The target is a bacterial isopentenyl phosphate kinase.

Target sequence: MIVFIKFGGSVITDKQQQERADIDTIRQLAEELRQALDAARDLCVIVGHGSGSFGHVYAQRYGIHRGLAPDDDWMGFALTSGAALRLNRIVVDELLAAGIPALALQPSTTLLARGGRLVHWETGSLERALERRMVPVIHGDVAFDDVQGSAIISTEQLLAHLATLPTLRPARIVLVGEAGVYTADPRINPQAERIARIDRRNIANVLAGAGGSHGVDVTGGMRSKVELMWQLVQTVPGLQVYLIGPKPGSLKRALLGDDTVEGTVIVGG

Starting binder sequence: KELTKEEINLLESLEYYFGLFLEDNNGTQEQLEEAMDELYKLMREGEIKDYYDVVEMFAKLVGVHADSVFDFIDDQF

Predicted complex (target, then binder):
Amino acid sequence: MIVFIKFGGSVITDKQQQERADIDTIRQLAEELRQALDAARDLCVIVGHGSGSFGHVYAQRYGIHRGLAPDDDWMGFALTSGAALRLNRIVVDELLAAGIPALALQPSTTLLARGGRLVHWETGSLERALERRMVPVIHGDVAFDDVQGSAIISTEQLLAHLATLPTLRPARIVLVGEAGVYTADPRINPQAERIARIDRRNIANVLAGAGGSHGVDVTGGMRSKVELMWQLVQTVPGLQVYLIGPKPGSLKRALLGDDTVEGTVIVGG
Amino acid sequence: KELTKEEINLLESLEYYFGLFLEDNNGTQEQLEEAMDELYKLMREGEIKDYYDVVEMFAKLVGVHADSVFDFIDDQF
Repeated sequence: MIVFIKFGGSVITDKQQQERADIDTIRQLAEELRQALDAARDLCVIVGHGSGSFGHVYAQRYGIHRGLAPDDDWMGFALTSGAALRLNRIVVDELLAAGIPALALQPSTTLLARGGRLVHWETGSLERALERRMVPVIHGDVAFDDVQGSAIISTEQLLAHLATLPTLRPARIVLVGEAGVYTADPRINPQAERIARIDRRNIANVLAGAGGSHGVDVTGGMRSKVELMWQLVQTVPGLQVYLIGPKPGSLKRALLGDDTVEGTVIVGG
Repeated sequence: KELTKEEINLLESLEYYFGLFLEDNNGTQEQLEEAMDELYKLMREGEIKDYYDVVEMFAKLVGVHADSVFDFIDDQF
């Protein structure tokens, strides 16, 4: 059984400090993954992570999101890729320290984009690592782009691409970030309620949000993530997508298929 | 004062992410444009200086919690 995991950039980095990893959270997630792998011998995992405060520093300084022209200074591409790689090294090292046979796979040197969309990705090494029961570790990265020169390709876009490959069809995708989708931002609205399940009955309401009559109506900042994962559960047979927080025990429970985990599940039905 | 190249790149980069944030949160292009006009003004006046100042001020201008914007940007990779 194949499961994809994302460690959200906001979870594994300090949003208040440039290029600061949250080592304790990374260690906790690594330990929970190790425990899940020990408990389920048929479990195969691909780990993706965001780059958080590592990734956006140089991208912002050099305008990477807008694309680079051929005669621009491409140092920004290299520095952005390098910052993402420094966080990847930390994540992989903590996984290795936990006894997990993790393998770093740098996306910026193996994928191509077009207009901000992934169009080609060399996944042979990832597939072979998984066959050997290793854990491939990918991340959001800067990419060469045939239209705009450079682009940022998110971890979700990478995982969504892998989920469509016949050889990698996951049973679950577990996104570690916000502890679910809420009806409003729980940081500022005490009436905000977690939506435990998203399916065909409520997807239109979830994507519509509050119906928008007063200022910015925050649905937890997750509309595009929910939309991407909804499209994915419509196309990948039997796929369930879990949106959970980093609370101790949550990742392990989600990996072992415990439906009592605090969060949101997205299902095709 | 005149904005440095780095300050311009910061504001232009953040405008892109703020636009994505507002799309995900039922915001409008008008809200983005009004917020960005004010952010450029404040940066020229020296009232805001770096990434953290800009994000906190944007959150105030559009009426959201700054952590929602910080977390959103961190998760765009």

All structures and outcomes here are computed predictions, untested by experiment.

Is the p.Asn26Asp/p.Val62Met variant predicted to bind the target worse than the starting binder, the first baseline? No, about equally, so the baseline stays. In a binder loop, Asp26 turns a hydrogen bond with target Arg223 into a salt bridge, but sits near the like charge of target Asp217. In binder helix 3, Met62 loses the contact valine makes with target Val216. These gains and costs may cancel.

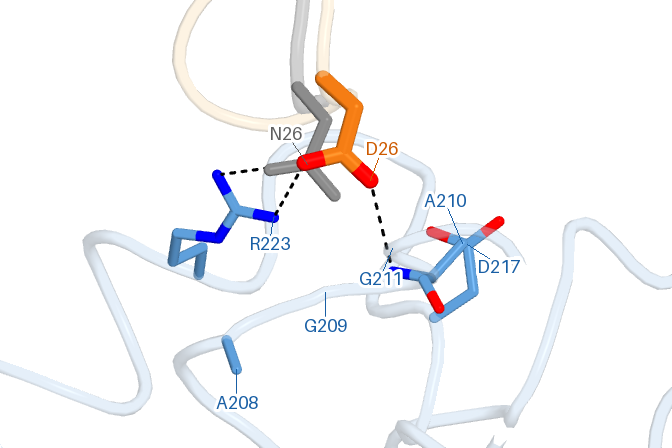
Binder p.Asn26Asp, with the old side chain gray, the new one orange, and target residues including Ala210, Asp217 and Arg223 blue. These views use one predicted model apiece and draw its polar contacts as dashes; a bond that most other predictions lack is treated as absent in the text.

Does p.Glu56Asn/p.Asp71Asn bring stronger predicted binding than the baseline? Yes, and this variant becomes the baseline. In binder helix 4, Asp71 forms salt bridges with target Lys15 and Arg187 but lies close to target Glu178. Asn71 gives up the bridges and hydrogen-bonds to target Ser10 and Glu178, plausibly relieving repulsion. In helix 3, Asn56 bonds to target Gln16, whereas glutamate has no steady partner. Either mutation could account for the gain.

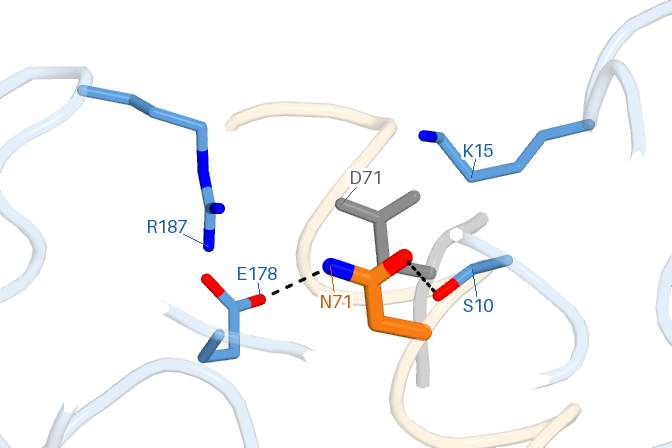
Binder p.Asp71Asn with target Ser10, Lys15, Glu178 and Arg187.

Would one expect p.Asn71Trp/p.Phe77Ser to bind less well than the baseline? Yes, weaker binding is predicted, and both mutations are dropped. The binder's terminal Phe77 fills a pocket that includes target Gly55, His56, Thr80 and Ile152, while little Ser77 makes only a hydrogen bond to target Ser51. Binder Trp71 touches a broader surface than asparagine but loses its hydrogen bonds, so both positions may contribute.

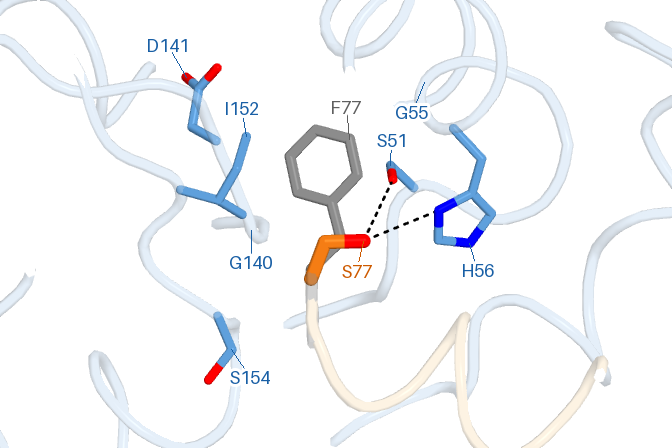
Binder p.Phe77Ser with target Ser51, Gly55, His56 and Ile152.

What is the net effect on predicted binding of adding p.Tyr52Phe/p.Gln76Asn to the baseline? A gain, and both are carried forward. In binder helix 3, Phe52 loses tyrosine's hydrogen bond to the backbone of target Gln18, but still lies against target Lys15 through Gln18 and Val57, and adds Ser53. Binder residue 76 only grazes the target in either form. Elsewhere, a salt bridge forms between binder Glu12 and target Arg66. These small shifts do not clearly explain the gain.

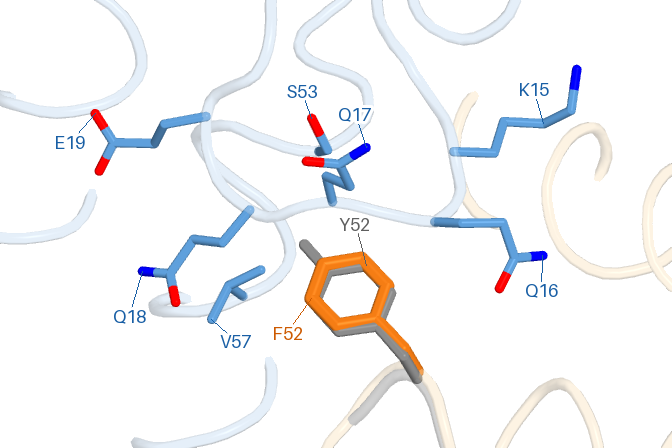
Binder p.Tyr52Phe with target Lys15, Gln16, Gln18, Ser53 and Val57.

Is p.Glu12Met/p.Asn56Thr predicted to bind worse than the baseline? Yes, worse, so it is set aside. In binder helix 1, Met12 rests against target Arg66 but has no charge to sustain glutamate's salt bridge. Binder Thr56 loses asparagine's hydrogen bond to target Gln16, perhaps because its polar group has less reach. Each mutation removes a polar link, and the trial cannot separate their costs.

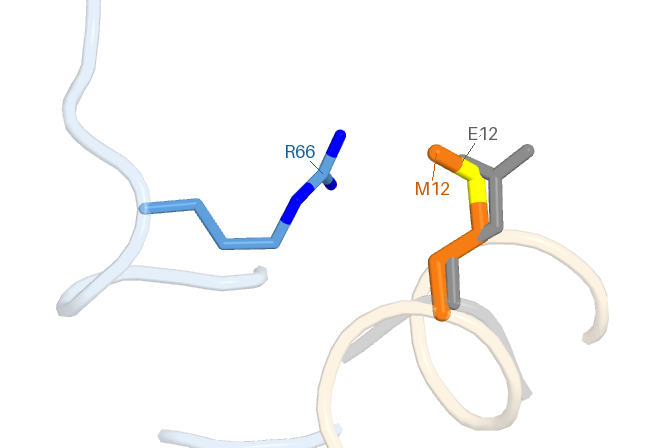
Binder p.Glu12Met with target Arg66.

Does p.Tyr16His/p.Phe52Gln strengthen predicted binding? No, it roughly matches the baseline, which is retained. In binder helix 1, His16 lies against target His65 as tyrosine does. Binder Gln52 gives up most of the ring's broad contact, but still touches target Gln16 and adds a hydrogen bond to the backbone of target Lys15. That bond may compensate for the lost packing.

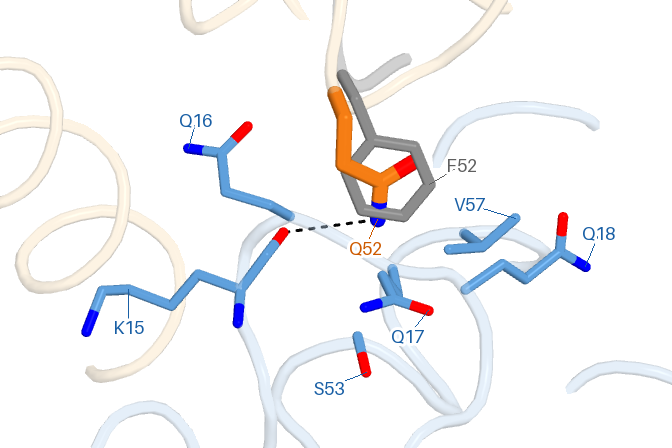
Binder p.Phe52Gln with target Lys15, Gln16, Ser53 and Val57.

Would p.Ser68Thr/p.Phe77Glu be expected to bind less well than the baseline? No, comparable binding is predicted, and the baseline is unchanged. In binder helix 4, Thr68 preserves the hydroxyl and the hydrogen bonds to target Asp185 and Arg187. Binder Glu77 leaves much of the pocket, yet still touches target His56 and Ile152 and hydrogen-bonds to His56 and Gln60. Binder Asp74 also gains a salt bridge with target Lys6. Polar contacts may therefore stand in for the ring.

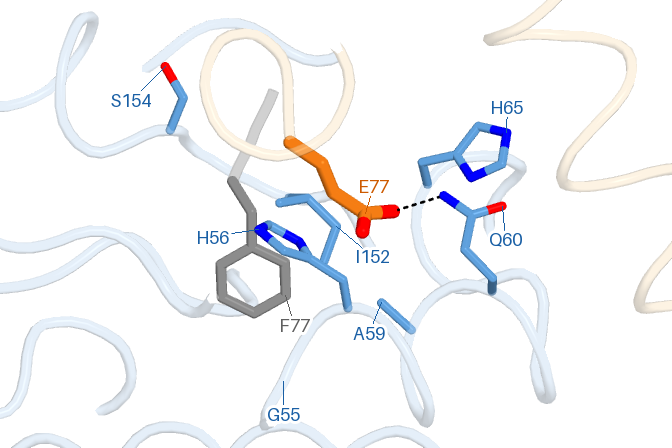
Binder p.Phe77Glu with target His56, Gln60 and Ile152.

What is the net effect of p.Tyr17Phe/p.Asp74Leu on modelled binding? A large loss against the baseline, so neither is kept. In binder helix 4, Asp74 hydrogen-bonds to the backbone of target Gly9, Ser10, Ser51 and Gly52. Such glycine-rich segments often cradle an anion with their backbone amides. Leu74 packs nearby but cannot accept these bonds, a likely cost. In helix 1, Phe17 also loses most of tyrosine's contact with target Gln60 and His65.

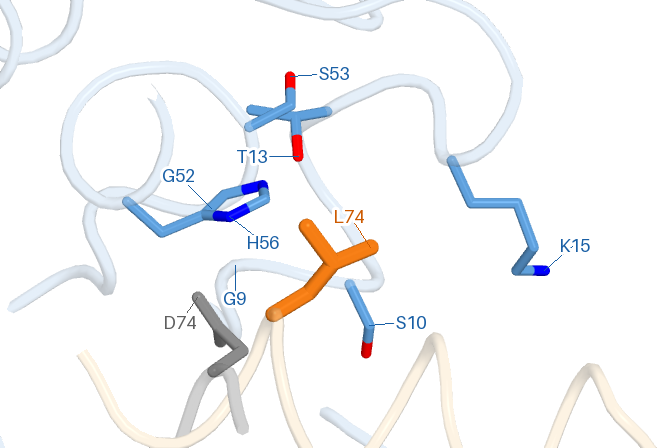
Binder p.Asp74Leu with target Gly9, Ser10, Lys15 and Gly52.

Is the p.Glu12Gln/p.Phe77Asn variant expected to bind worse? Yes, worse, and the baseline stands. Binder Gln12 replaces the salt bridge to target Arg66 with a hydrogen bond. Binder Asn77 touches only target His56, offering neither phenylalanine's wide packing nor the hydrogen bonds of the longer glutamate. Binder Asp74 again pairs with target Lys6, which is apparently not enough to compensate.

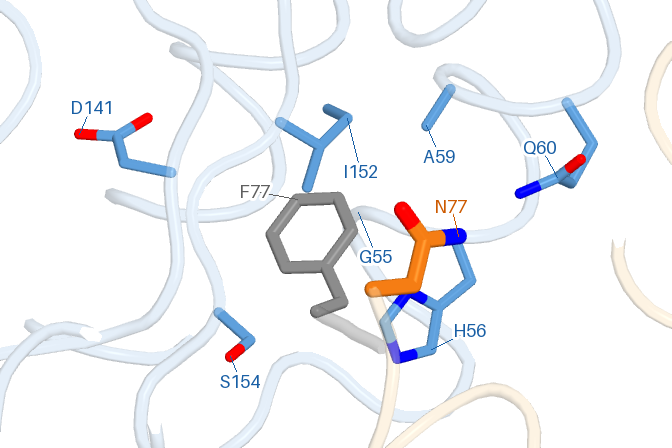
Binder p.Phe77Asn with target Gly55, His56, Ala59 and Ile152.

Does p.Leu14Tyr/p.Phe70Ser give stronger predicted binding than the baseline? No, it weakens greatly, and the pair is discarded. In binder helix 4, Phe70 lies across target Lys15 and Gln16, whereas Ser70 hardly reaches Lys15. In helix 1, Tyr14 contacts target Gln60 as leucine does, but binder Leu10 and Ser13 lose their hold on that residue. Both the missing ring and a disturbed helix 1 may matter.

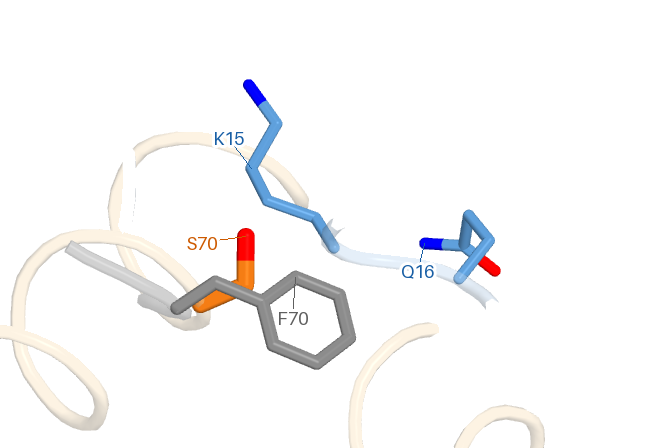
Binder p.Phe70Ser with target Lys15 and Gln16.

Would one expect p.Leu10Met/p.Ile73Leu to bind less well than the baseline? No, better binding is expected, and this becomes the new baseline. Both binder residues keep their predecessors' partners: Met10 in helix 1 meets target Gln60, and Leu73 in helix 4 meets target His56. Binder Asp74 trades its bond to the backbone of target Ser10 for a salt bridge with target Lys6. The reshaped hydrophobic side chains may fit better, though the contacts do not settle the cause.

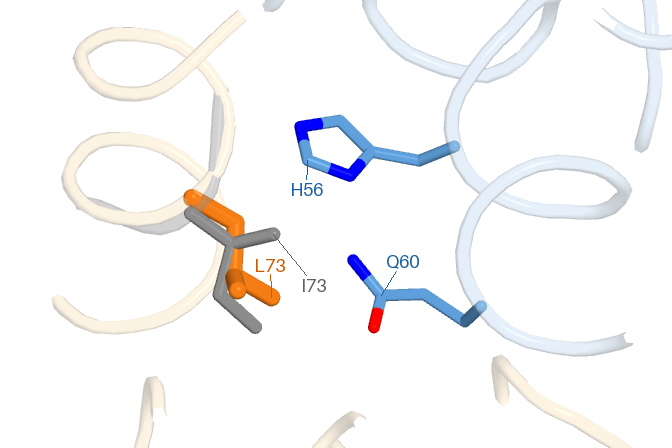
Binder p.Ile73Leu with target His56 and Gln60.

What happens to predicted binding overall when the baseline takes on p.Phe70His/p.Asp74Leu? There is a large loss, and neither mutation is retained. Binder His70 still touches target Lys15 and hydrogen-bonds to target Gln16. Binder Leu74 forfeits the salt bridge with target Lys6 and the bonds to the backbone of Gly9, Ser51 and Gly52. Two large losses sharing Leu74 suggest that this site needs an anion, although the mutation is never tested alone.

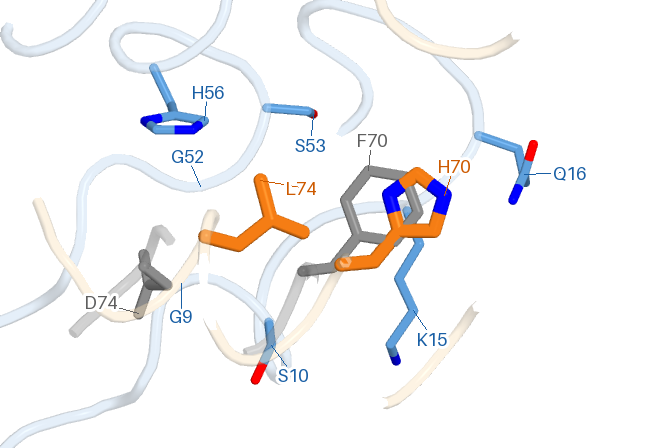
Binder p.Phe70His/p.Asp74Leu with target Gly9, Ser10, Lys15, Gln16 and Gly52.

Is p.Phe21Ser/p.Asp24Ile predicted to bind the target worse? Yes, worse, leaving the baseline in place. Near the end of binder helix 1, Asp24 hydrogen-bonds to both the side chain and backbone of target Ser224. Nonpolar Ile24 loses these bonds and simply rests against target Gly220 and Arg223. Binder Ser21 also loses phenylalanine's contact with target Gly221, so the pair probably loosens this end of the helix.

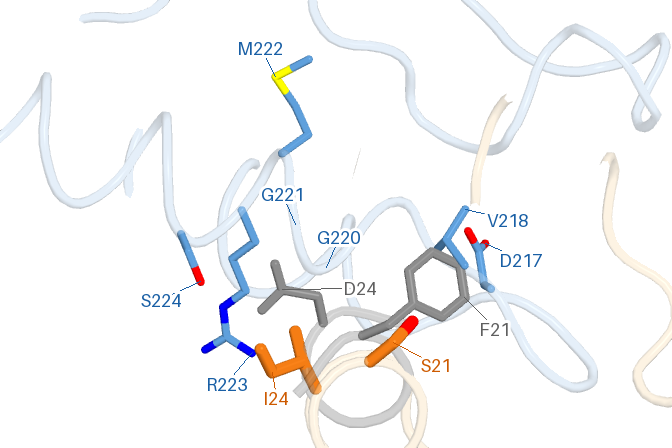
Binder p.Phe21Ser/p.Asp24Ile with target Asp217, Gly221, Arg223 and Ser224.

Does p.Asn9Trp/p.Tyr17Asn improve on the baseline's modelled binding? No, it weakens, and both are left behind. In binder helix 1, Trp9 reaches target Tyr62 and Leu68, where asparagine only skims the surface. Binder Asn17, however, loses tyrosine's packing against target Gln60 and His65, and binder Ser13 loses its hydrogen bond to His65. The new contacts seem unable to repay those losses.

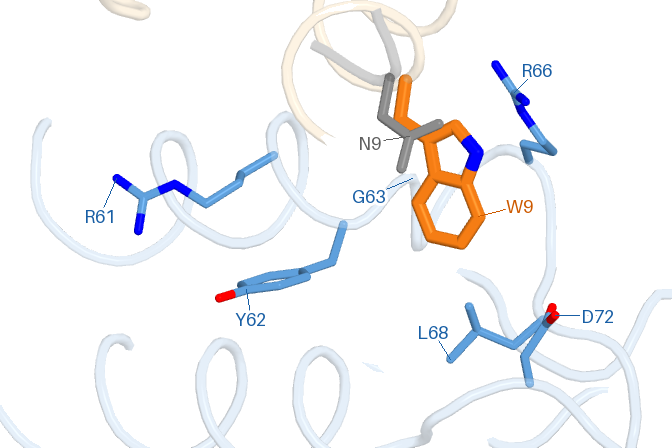
Binder p.Asn9Trp with target Arg61, Tyr62, Arg66 and Leu68.

Would p.Tyr16His/p.Phe77Thr be expected to bind less well than the baseline? Yes, weaker binding is predicted, so the variant is not adopted. Binder His16 again preserves contact with target His65. Binder Thr77 hydrogen-bonds to target His56 but loses the pocket packing and the backbone bond to target Thr155. Position 77 is the likelier cause, since His16 also appears in a trial with little net change.

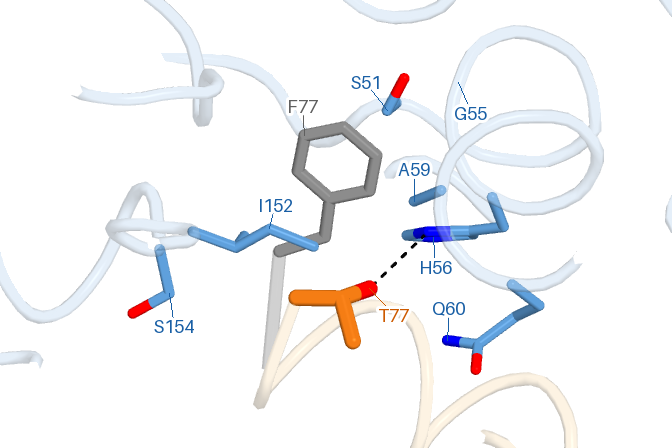
Binder p.Phe77Thr with target Ser51, Gly55, His56 and Ile152.

What is the net predicted effect on binding of p.Phe70Lys/p.Asn71Asp? A loss, and the baseline holds. Binder Lys70 replaces the ring's packing against target Lys15 and Gln16 with a hydrogen bond to the Lys15 backbone. Binder Asp71 regains salt bridges with target Lys15 and Arg187, but again puts a negative charge beside target Glu178. Lost packing and renewed repulsion may outweigh the bridges.

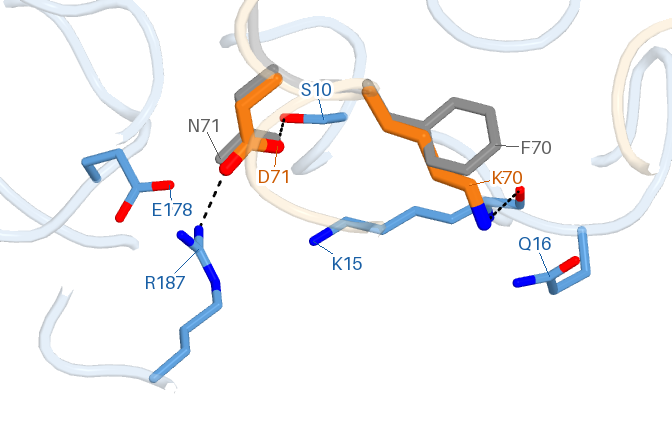
Binder p.Phe70Lys/p.Asn71Asp with target Ser10, Lys15, Gln16, Glu178 and Arg187.

Does p.Leu73Arg/p.Phe77Gln bring stronger predicted binding than the baseline? No, it weakens sharply, and the pair is rejected. Binder Arg73 abandons leucine's contacts with target His56 and hydrogen-bonds to target Ser224 instead. Binder Gln77 retains only His56 among the target's pocket residues. Binder helix 1 also loses contacts at Glu6, Met10 and Ser13, suggesting that the whole binder sits differently.

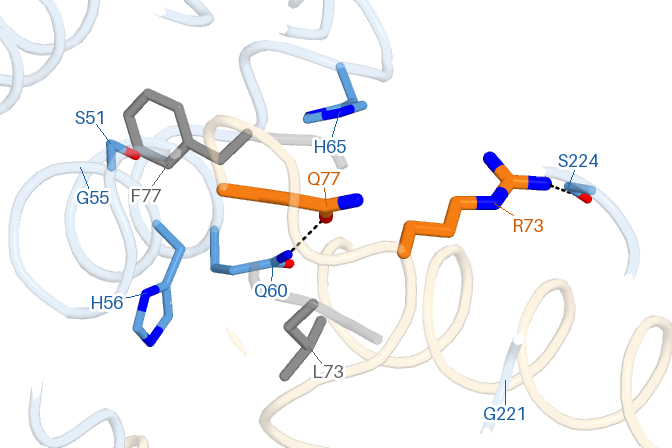
Binder p.Leu73Arg/p.Phe77Gln, with the old binder laid onto the new pose beside target His56, Gln60, His65 and Ser224.

The best design overall carries p.Leu10Met/p.Tyr52Phe/p.Glu56Asn/p.Asp71Asn/p.Ile73Leu/p.Gln76Asn. It is predicted to bind far better than the starting binder, and its interface is modelled with confidence.

Final binder sequence: KELTKEEINMLESLEYYFGLFLEDNNGTQEQLEEAMDELYKLMREGEIKDYFDVVNMFAKLVGVHADSVFNFLDDNF

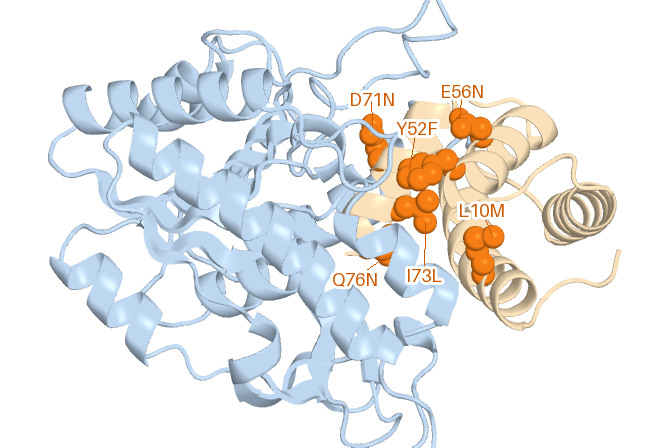
The final complex, with the target pale blue, the binder pale orange, and side chains that differ from the start as orange spheres.

Because the mutations come in pairs, preferences at single positions are inferences. In binder helix 4, the predictions favor Asp74 facing target Lys6 and the glycine-rich backbone, and neutral Asn71 beside target Glu178. Around them they favor hydrophobic binder side chains: Phe70 against target Lys15 and Gln16, Leu73 against target His56, and terminal Phe77 in the pocket lined by target His56 and Ile152. Of the replacements at 77, only glutamate appears in a variant that keeps pace with its baseline.

In binder helix 1, the predictions favor Met10, Leu14 and Tyr17 around target Gln60, with acidic Glu12 for target Arg66 and Asp24 for target Ser224. In helix 3, they favor Phe52 and Asn56 near target Gln16, though Gln52 seems tolerated, as do binder His16 and Thr68 elsewhere. They argue against leucine at binder position 74, neutral polar side chains at 77, arginine at 73, isoleucine at 24, an acid at 71, and giving up Glu12, Tyr17 or Phe70.